# Tuning a nanobody against a DUF1330 protein

The starting design was a nanobody (VHH) set against a DUF1330 domain-containing protein from Bacteroidota, meeting it with all three CDR loops and part of the framework. Every structure and every change in binding described here was computed, not measured.

Target sequence: MDDYIINVGKIEEWQMIKDIPSLDELFQRAKRVLVGGGTVALVREQRDGTSYRFEEFTNLDDFETYKRNVYKYLVE

Starting nanobody: QVQLVESGGGSVQAGGSLRLSCAASGVTSRIKIMGWFRQAPGKQREFVAAIRIGYGRTYYADSVKGRFTITRDNAKNTMYLQMDSLKPEDTAVYYCNALVFIGRDGPETYWGQGTQVTVSS

The two are predicted to dock like this:
């Protein structure tokens, strides 16, 4: 079982600076994993380099909802 | 439920300095990044600077790097933008922005009402 790990700190950074190409690439890769039957996990990396996993997606519909909320506030 | 209030805008001659403030109130413990954007008349809003809460890592647009400094006072939930060596092209309405973590539902962003900065030659 292959998990695709998303560091949400990176998503937050890319949202703030409006790095749409990086967001697009990440979400495209994550979608391919879900379509292939894998898991997409959200982690937050702490300052000491450790990370904790707080959310998992195993179906595309739930993940697409997360994606829509990430993109919703990128445009004014 | 985050409210952002900018202050410190005004008029200054080229080469001068201003310091903008953005005070955050409401449910501020979940804010992950705060930043500044600006919009000049007839132009699209553009990124200026941002600071990550906790780490303090900063980000700057190339056009302001070396001239602007973003800082934060954690005790006051207030972000500052020190603007030095101002140029007429820095004239714009400056907006404070905050990105809030909401977990599985994704993030939310909040905007202030803006503060005018005018730099005359």
């Amino acid at each position: 079982m292959d998990d695709y790990i998303i560091n949400v700190g990176k998503i937050e950074e890319w949202q703030m600076i409006k790095d749409i190409p990086s967001l697009d690439e990440l979400f495209q890769r994550a979608k391919r994993v879900l379509v292939g039957g894998g898991t997409v996990a959200l982690v937050r990396e702490q300052r000491d380099g450790t990370s904790y996993r707080f959310e998992e997606f195993t179906n595309l519909d739930d993940f697409e909802t997360y994606k829509r909320n990430v993109y919703k506030y990128l445009v004014e | 439920q985050v409210q952002l209030v900018e202050s410190g805008g005004g008029s200054v001659q080229a080469g001068g300095s201003l310091r903008l403030s953005c005070a955050a109130s409401g449910v501020t413990s979940r804010i992950k990044i705060m930043g500044w954007f600006r919009q000049a008349p007839g132009k699209q809003r553009e990124f200026v600077a941002a600071i990550r809460i906790g780490y303090g890592r900063t980000y700057y647009a190339d056009s302001v790097k070396g001239r602007f400094t973003i800082t934060r006072d954690n005790a006051k939930n207030t972000m500052y933008l020190q603007m030095d060596s101002l140029k007429p092209e820095d004239t714009a309405v400056y907006y404070c922005n905050a990105l809030v973590f909401i977990g599985r539902d994704g993030p939310e962003t909040y905007w202030g009402q803006g503060t005018q900065v005018t730099v005359s030659s």

Residues are numbered sequentially along each chain, without an antibody numbering scheme, and belong to the nanobody unless marked as the target's.

I33, F47, A50, Y59, N97 and L99 gathered around a target helix carrying E12, E13, Q15, M16 and I17. CDR3 reached further, laying F101 and R104 on the target's strands and D105, P107 and T109 along a second target helix, around N69 and Y73. Framework residues R45 and W111 met target E76.

Each candidate was made from the parent sequence, meaning the best design up to that point.

## 1. Y55R/N97D/E108G

Y55 in CDR2 hydrogen-bonded to the backbone of target E45 and lay against target R47. In CDR3, N97 rested on target M16, and E108 grazed target Y73.

Predicted affinity fell, and the parent sequence was kept. No reliable pose emerged. A charged aspartate beside a nonpolar methionine may have been costly, but the three effects could not be separated.

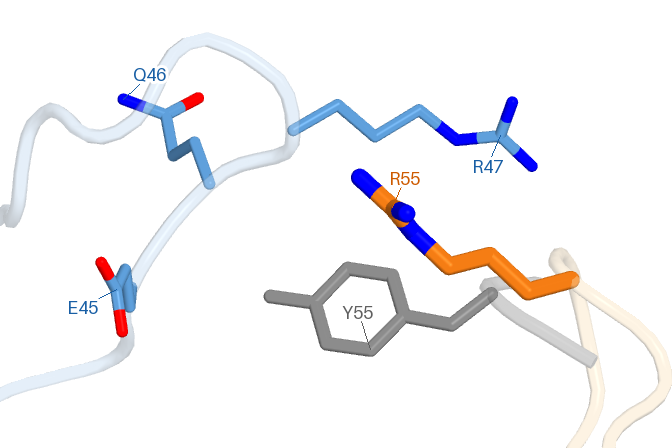
Y55R near target E45, Q46 and R47, with the old side chain gray, the new one orange and target residues blue. In every panel, a dashed line is a polar contact in that particular model; only those that persist from model to model count as bonds in the text.

## 2. G106F

G106 in CDR3 only brushed target Y66 and N69.

This mutation lowered predicted affinity and was dropped. The nanobody's placement became uncertain. Glycine permits backbone shapes that other residues resist, so the loop as it then stood may have struggled to accommodate a ring.

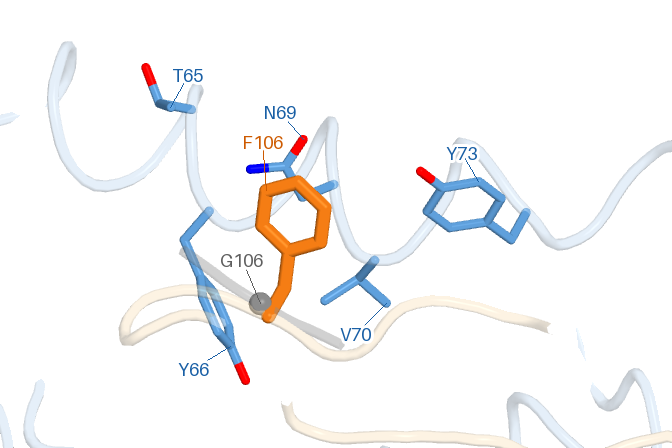
G106F laid onto the parent's pose, near target Y66, N69 and Y73.

## 3. F101T

The ring of F101 in CDR3 lay against R44 and F54 on the target's strands.

Predicted affinity held about steady, so F101 stayed. Threonine gave up that packing but hydrogen-bonded to target E12, while F47 gained contact with target M16. The gains plausibly offset the loss.

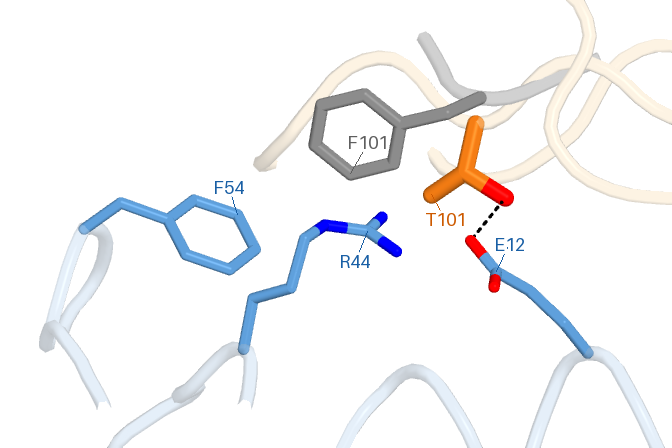
F101T beside target E12, R44 and F54.

## 4. Y59R/L99N/R104H

Y59 in CDR2 hydrogen-bonded to target E13 and leaned on target I17. In CDR3, L99 touched target E12 and Q15, while R104 formed salt bridges with target E55 and D62, lay on F57 and bonded to the backbone of E56.

The candidate was set aside after a fall in predicted affinity. It gave no trustworthy pose. Lost nonpolar packing or lost salt bridges could each have contributed, histidine being shorter than arginine and mostly neutral.

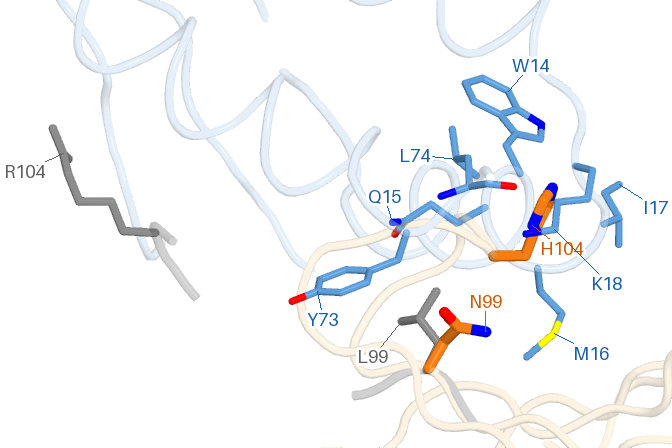
R104H and L99N laid onto the parent's pose, with target Q15, M16 and Y73 among the residues drawn.

## 5. I33V/G35I/Y59R

In CDR1, I33 sat against target E12, E13 and M16, and G35 just reached M16. Y59 contacted E13 and I17 on the same target helix.

Predicted affinity dropped, leaving the parent sequence in place. The complex could not be modelled with confidence. All three mutations altered the surface cradling this helix, which may have spoiled the fit, though none was tested alone.

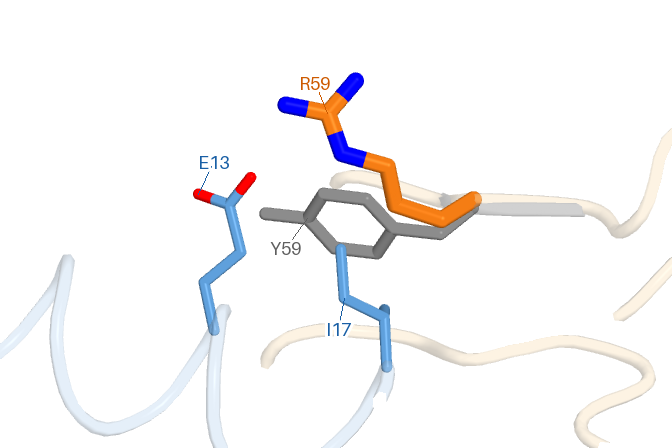
Y59R laid onto the parent's pose, beside target E13 and I17.

## 6. F101K

Lysine replaced the CDR3 ring that rested on target R44 and F54.

The result was a fall in predicted affinity, and F101 remained. No dependable pose was found. Since threonine had been tolerated, losing the ring seemed an insufficient explanation. A positive charge near target R44 was the likelier problem.

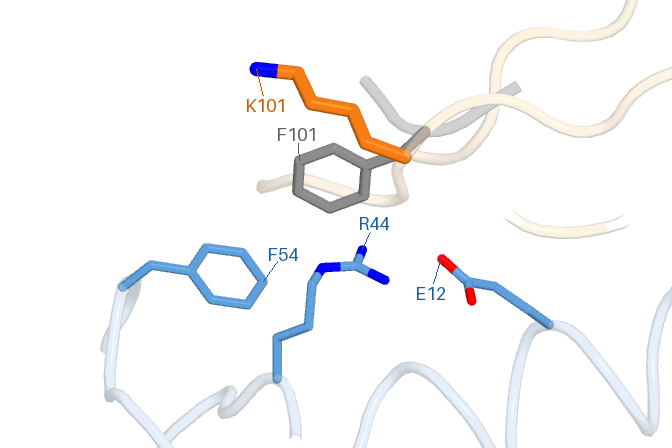
F101K near target E12, R44 and F54.

## 7. G35I/Y55R/F101Y

G35 lay at the edge of target M16, Y55 met target E45 and R47, and F101 covered target R44 and F54.

Together these mutations lowered predicted affinity, and none was kept. The binding geometry was unresolved. Isoleucine might have crowded target M16, or arginine might have been repelled by target R47, but no single cause could be assigned.

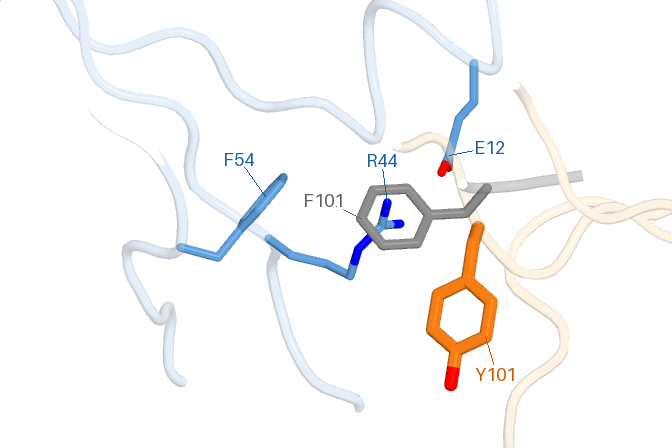
F101Y with target E12, R44 and F54.

## 8. R52V

R52 in CDR2 formed a salt bridge with target E12 and hydrogen-bonded to the backbone of target G9. It also sat near the like charge of target R44.

Predicted affinity rose, and R52V entered the parent sequence. Valine nestled against target E13, and F47 picked up target M16. Relief from repulsion, along with a compact fit, probably outweighed the lost polar bonds. A salt bridge does not guarantee that a residue suits its surroundings.

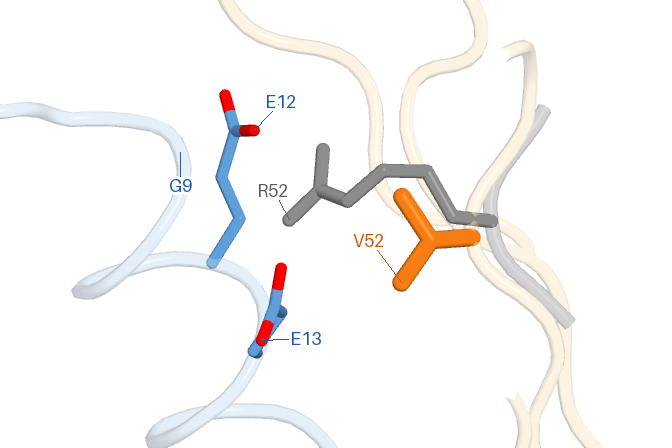
R52V beside target G9, E12 and E13.

## 9. P107I

P107 in CDR3 touched target Q15 and V70.

Isoleucine raised predicted affinity and was carried forward. It kept the contact with target Q15 and lost V70, so the contacts did not explain the gain. Replacing proline frees the backbone and restores an amide hydrogen, which may have let the loop settle better.

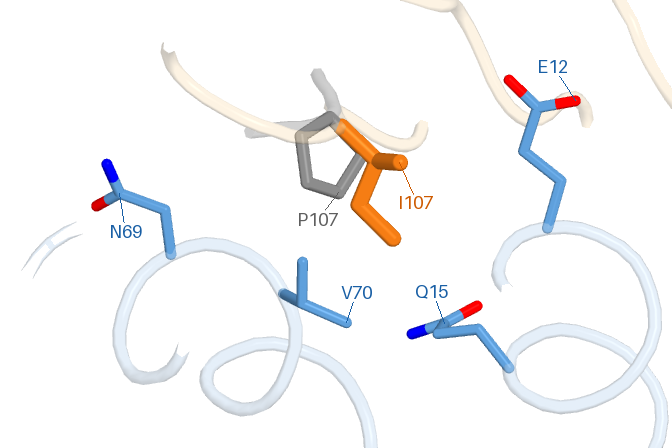
P107I among target E12, Q15, N69 and V70.

## 10. I33Y

In the parent sequence, I33 of CDR1 fitted against target E13 and M16.

Predicted affinity fell sharply, so isoleucine was retained. The variant had no convincing pose. Tyrosine's long, rigid side chain was probably too large for this spot against the helix.

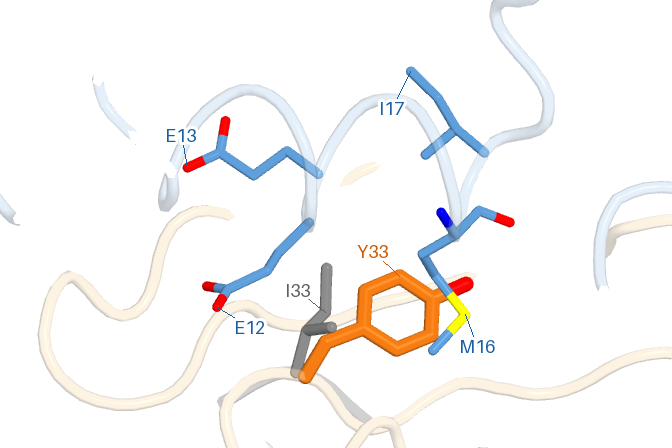
I33Y laid onto the parent's pose, against target E12, E13, M16 and I17.

## 11. D105W/G106F/T109F

These CDR3 positions faced the target's second helix. The backbone of D105 hydrogen-bonded to target N69, G106 skimmed target Y66 and V70, and T109 rested on target Y73.

Predicted affinity rose, making this candidate the parent sequence. W105 spread across target L42, F54, E55, T65, Y66 and N69, between strands and helix. F106 met target N69, and F109 spanned target Q15, M16 and Y73. Elsewhere, new hydrogen bonds joined Y55 to target E45, Y59 to target K10 and the R104 backbone to target R44, while K32 and A50 lost their packing.

Burying more nonpolar surface probably drove the rise, though the credit belonged to the set. G106F alone had lowered predicted affinity in an earlier parent, so either its setting now suited it or its companions covered its cost.

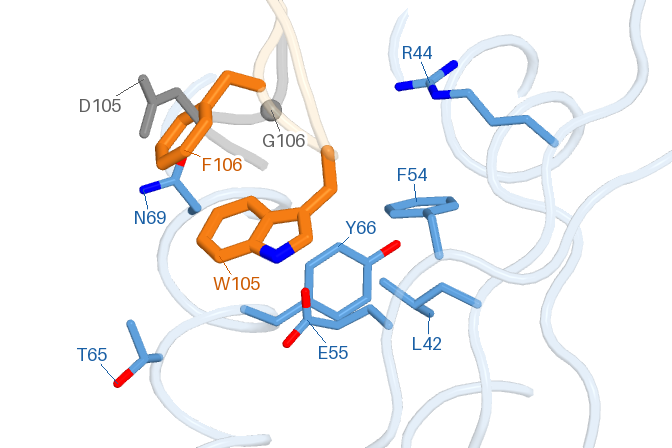
D105W and G106F, with the old binder laid onto the new pose, near target L42, F54, Y66 and N69.

## 12. I107A

I107 now lay against target E12 and Y73, with a hydrogen bond from its backbone to Y73.

A steep fall in predicted affinity followed, and I107 stayed. Alanine lost the packing, and its backbone bonded to target N69 instead. The hydrogen bonds just gained by Y55, Y59 and R104 vanished, while K32 and A50 recovered their old contacts. This suggested that isoleucine's bulk helped hold the wider interface in its new arrangement.

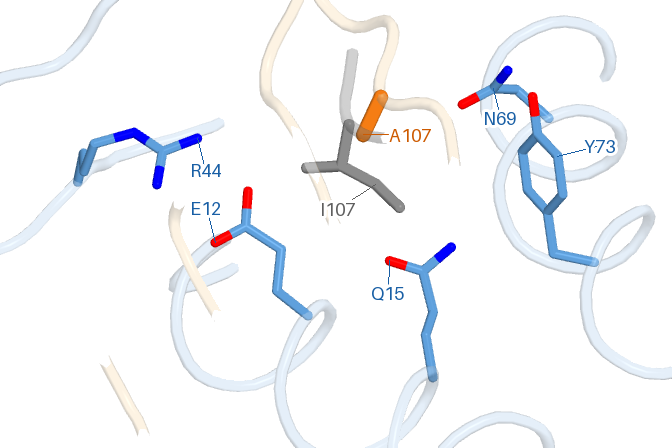
I107A with target E12, Q15, N69 and Y73.

## 13. I33T/G35T/F101W

I33 contacted target E12, E13 and M16, G35 lightly touched target M16, and F101 leaned on target R44.

This combination cut predicted affinity heavily and was discarded. No pose was reliable enough to interpret. Polar threonines beside target M16 or an oversized ring at 101 could have been responsible.

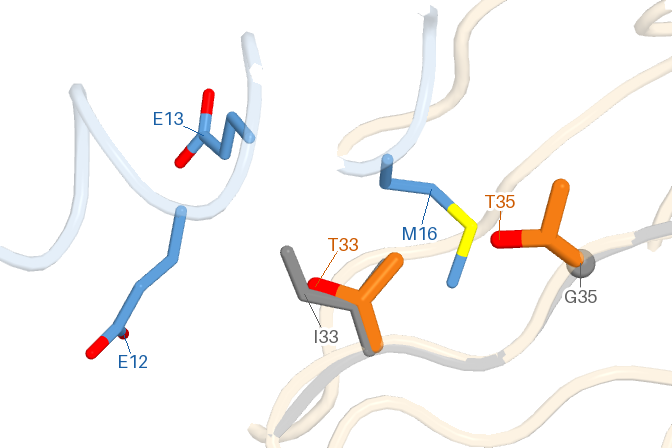
I33T and G35T laid onto the parent's pose, beside target E12, E13 and M16.

## 14. R57K/L99V/F109Y

R57 in CDR2 made a salt bridge with target E13 while lying near the positive target K10. L99 touched target E12, and F109 covered target Q15, M16 and Y73.

Predicted affinity fell a long way, and the parent sequence stood. K57 lost the salt bridge but remained near target K10, and V99 only grazed target M16. Y109 left target Q15 and M16, lying on target Y73 and V75 and bonding to the Y73 backbone. F37 also lost target K18. Several chemically conservative changes seemed together to have loosened the hold on the first helix.

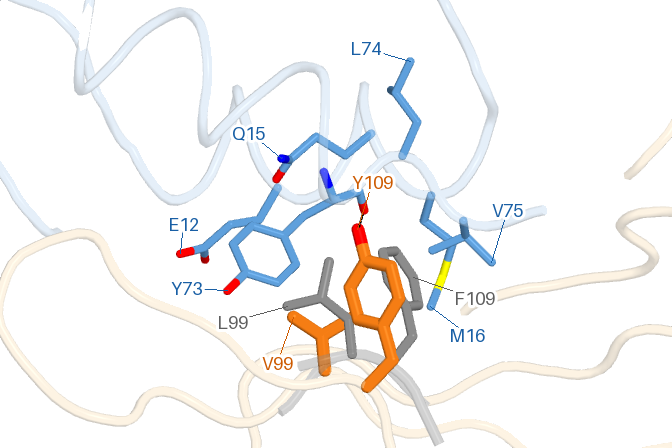
F109Y and L99V near target E12, Q15, M16, Y73 and V75.

## 15. S29R/N97P/G103D

Neither S29 in CDR1 nor G103 in CDR3 had a persistent contact with the target. N97 rested on target M16.

Predicted affinity went up, and all three mutations joined the parent sequence. P97 still touched target M16, R29 and D103 found no stable partners, and R104 gained packing against target F54. The contacts explained little. Proline may have stiffened the base of CDR3 or offered methionine a less polar neighbour, but its effect was not isolated.

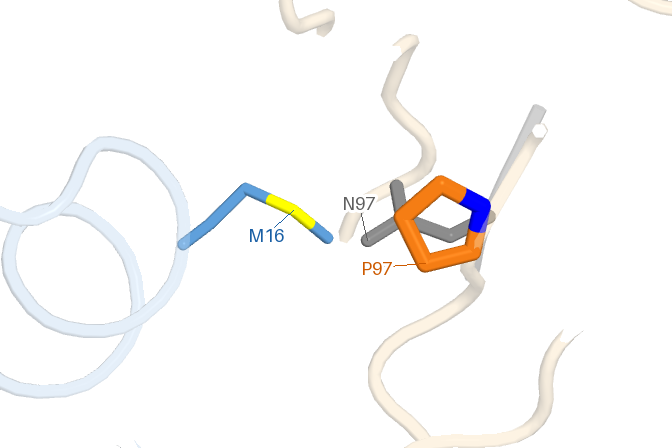
N97P beside target M16.

## 16. L99I

L99 in CDR3 lay against target E12.

Predicted affinity was essentially unchanged, and leucine was kept. Isoleucine preserved that contact and also reached target M16. The position apparently accepted either shape of an equally large nonpolar side chain.

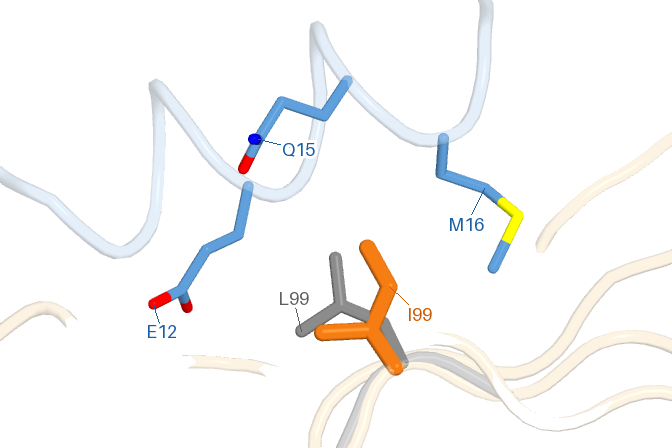
L99I with target E12, Q15 and M16.

## 17. W105F

W105 in CDR3 occupied the patch formed by target L42, F54, E55, Y66 and N69.

With phenylalanine, predicted affinity dropped steeply, so W105 remained. The smaller ring touched target E55, F57, T65 and Y66 but lost L42, F54 and N69. Y55 lost its bond to target E45, and both F101 and R104 lost contacts with target R44. Tryptophan's broader ring probably filled this patch in a way that also steadied the surrounding interface.

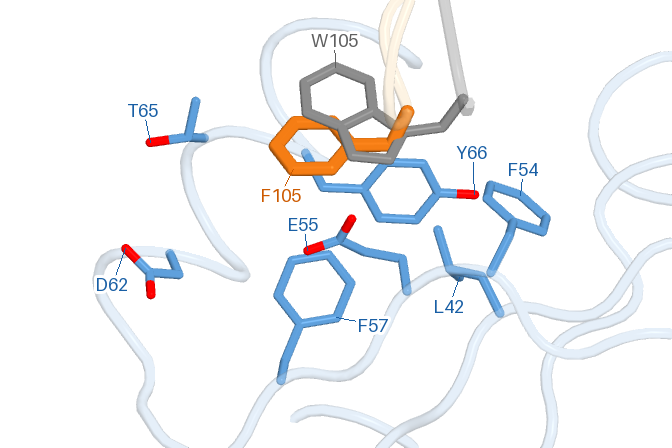
W105F among target L42, F54, E55, F57, T65 and Y66.

## 18. V52L

V52 in CDR2 sat against target E13.

Predicted affinity plunged, and valine was retained. The variant could not be placed with confidence. Leucine branches further from the backbone and may have collided with the helix, whereas the original arginine, though longer, was slender and flexible enough to reach polar partners.

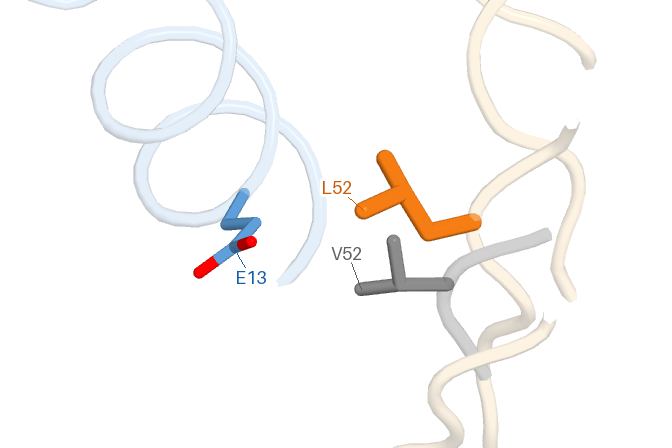
V52L beside target E13.

## The final design and what the target wants

The best design was candidate 15, which carried S29R/R52V/N97P/G103D/D105W/G106F/P107I/T109F. Its predicted affinity was far above that of the start, and its interface was modelled with confidence.

Final nanobody: QVQLVESGGGSVQAGGSLRLSCAASGVTRRIKIMGWFRQAPGKQREFVAAIVIGYGRTYYADSVKGRFTITRDNAKNTMYLQMDSLKPEDTAVYYCPALVFIDRWFIEFYWGQGTQVTVSS

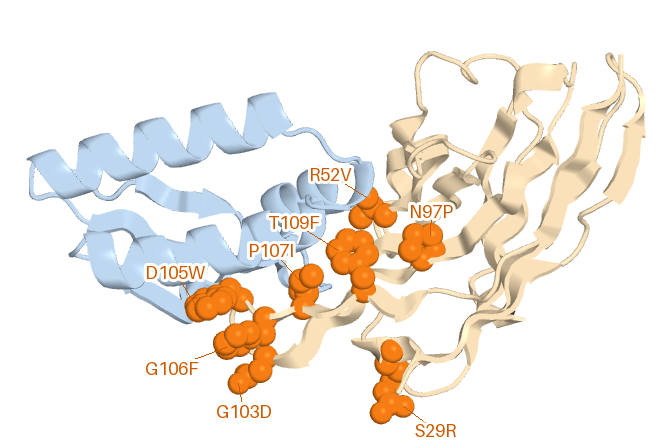
The whole final complex, with the target pale blue, the binder pale orange and side chains that differ from the start as orange spheres.

In CDR3, the predictions favored substantial nonpolar side chains. The clearest cases were tryptophan at 105, between the target's strands and second helix, and isoleucine at 107, against target E12 and Y73. Phenylalanine at 109 and proline at 97 covered target M16, although their support came only from combined mutations. Position 99 accepted leucine or isoleucine, and 101 accepted phenylalanine or, in the starting design, threonine.

Along the target helix from E12 to I17, they favored a compact fit, with isoleucine at 33 and valine at 52. Polar contacts bordered this packing: Y55 with target E45, R57 with target E13, Y59 with target K10 and E13, and R104 with target E55. None of these four was changed alone, but every candidate that replaced one had lower predicted affinity.

The predictions argued against tyrosine at 33, leucine at 52, shrinking W105 or I107, and placing a positive charge near target R44 from position 52 or 101.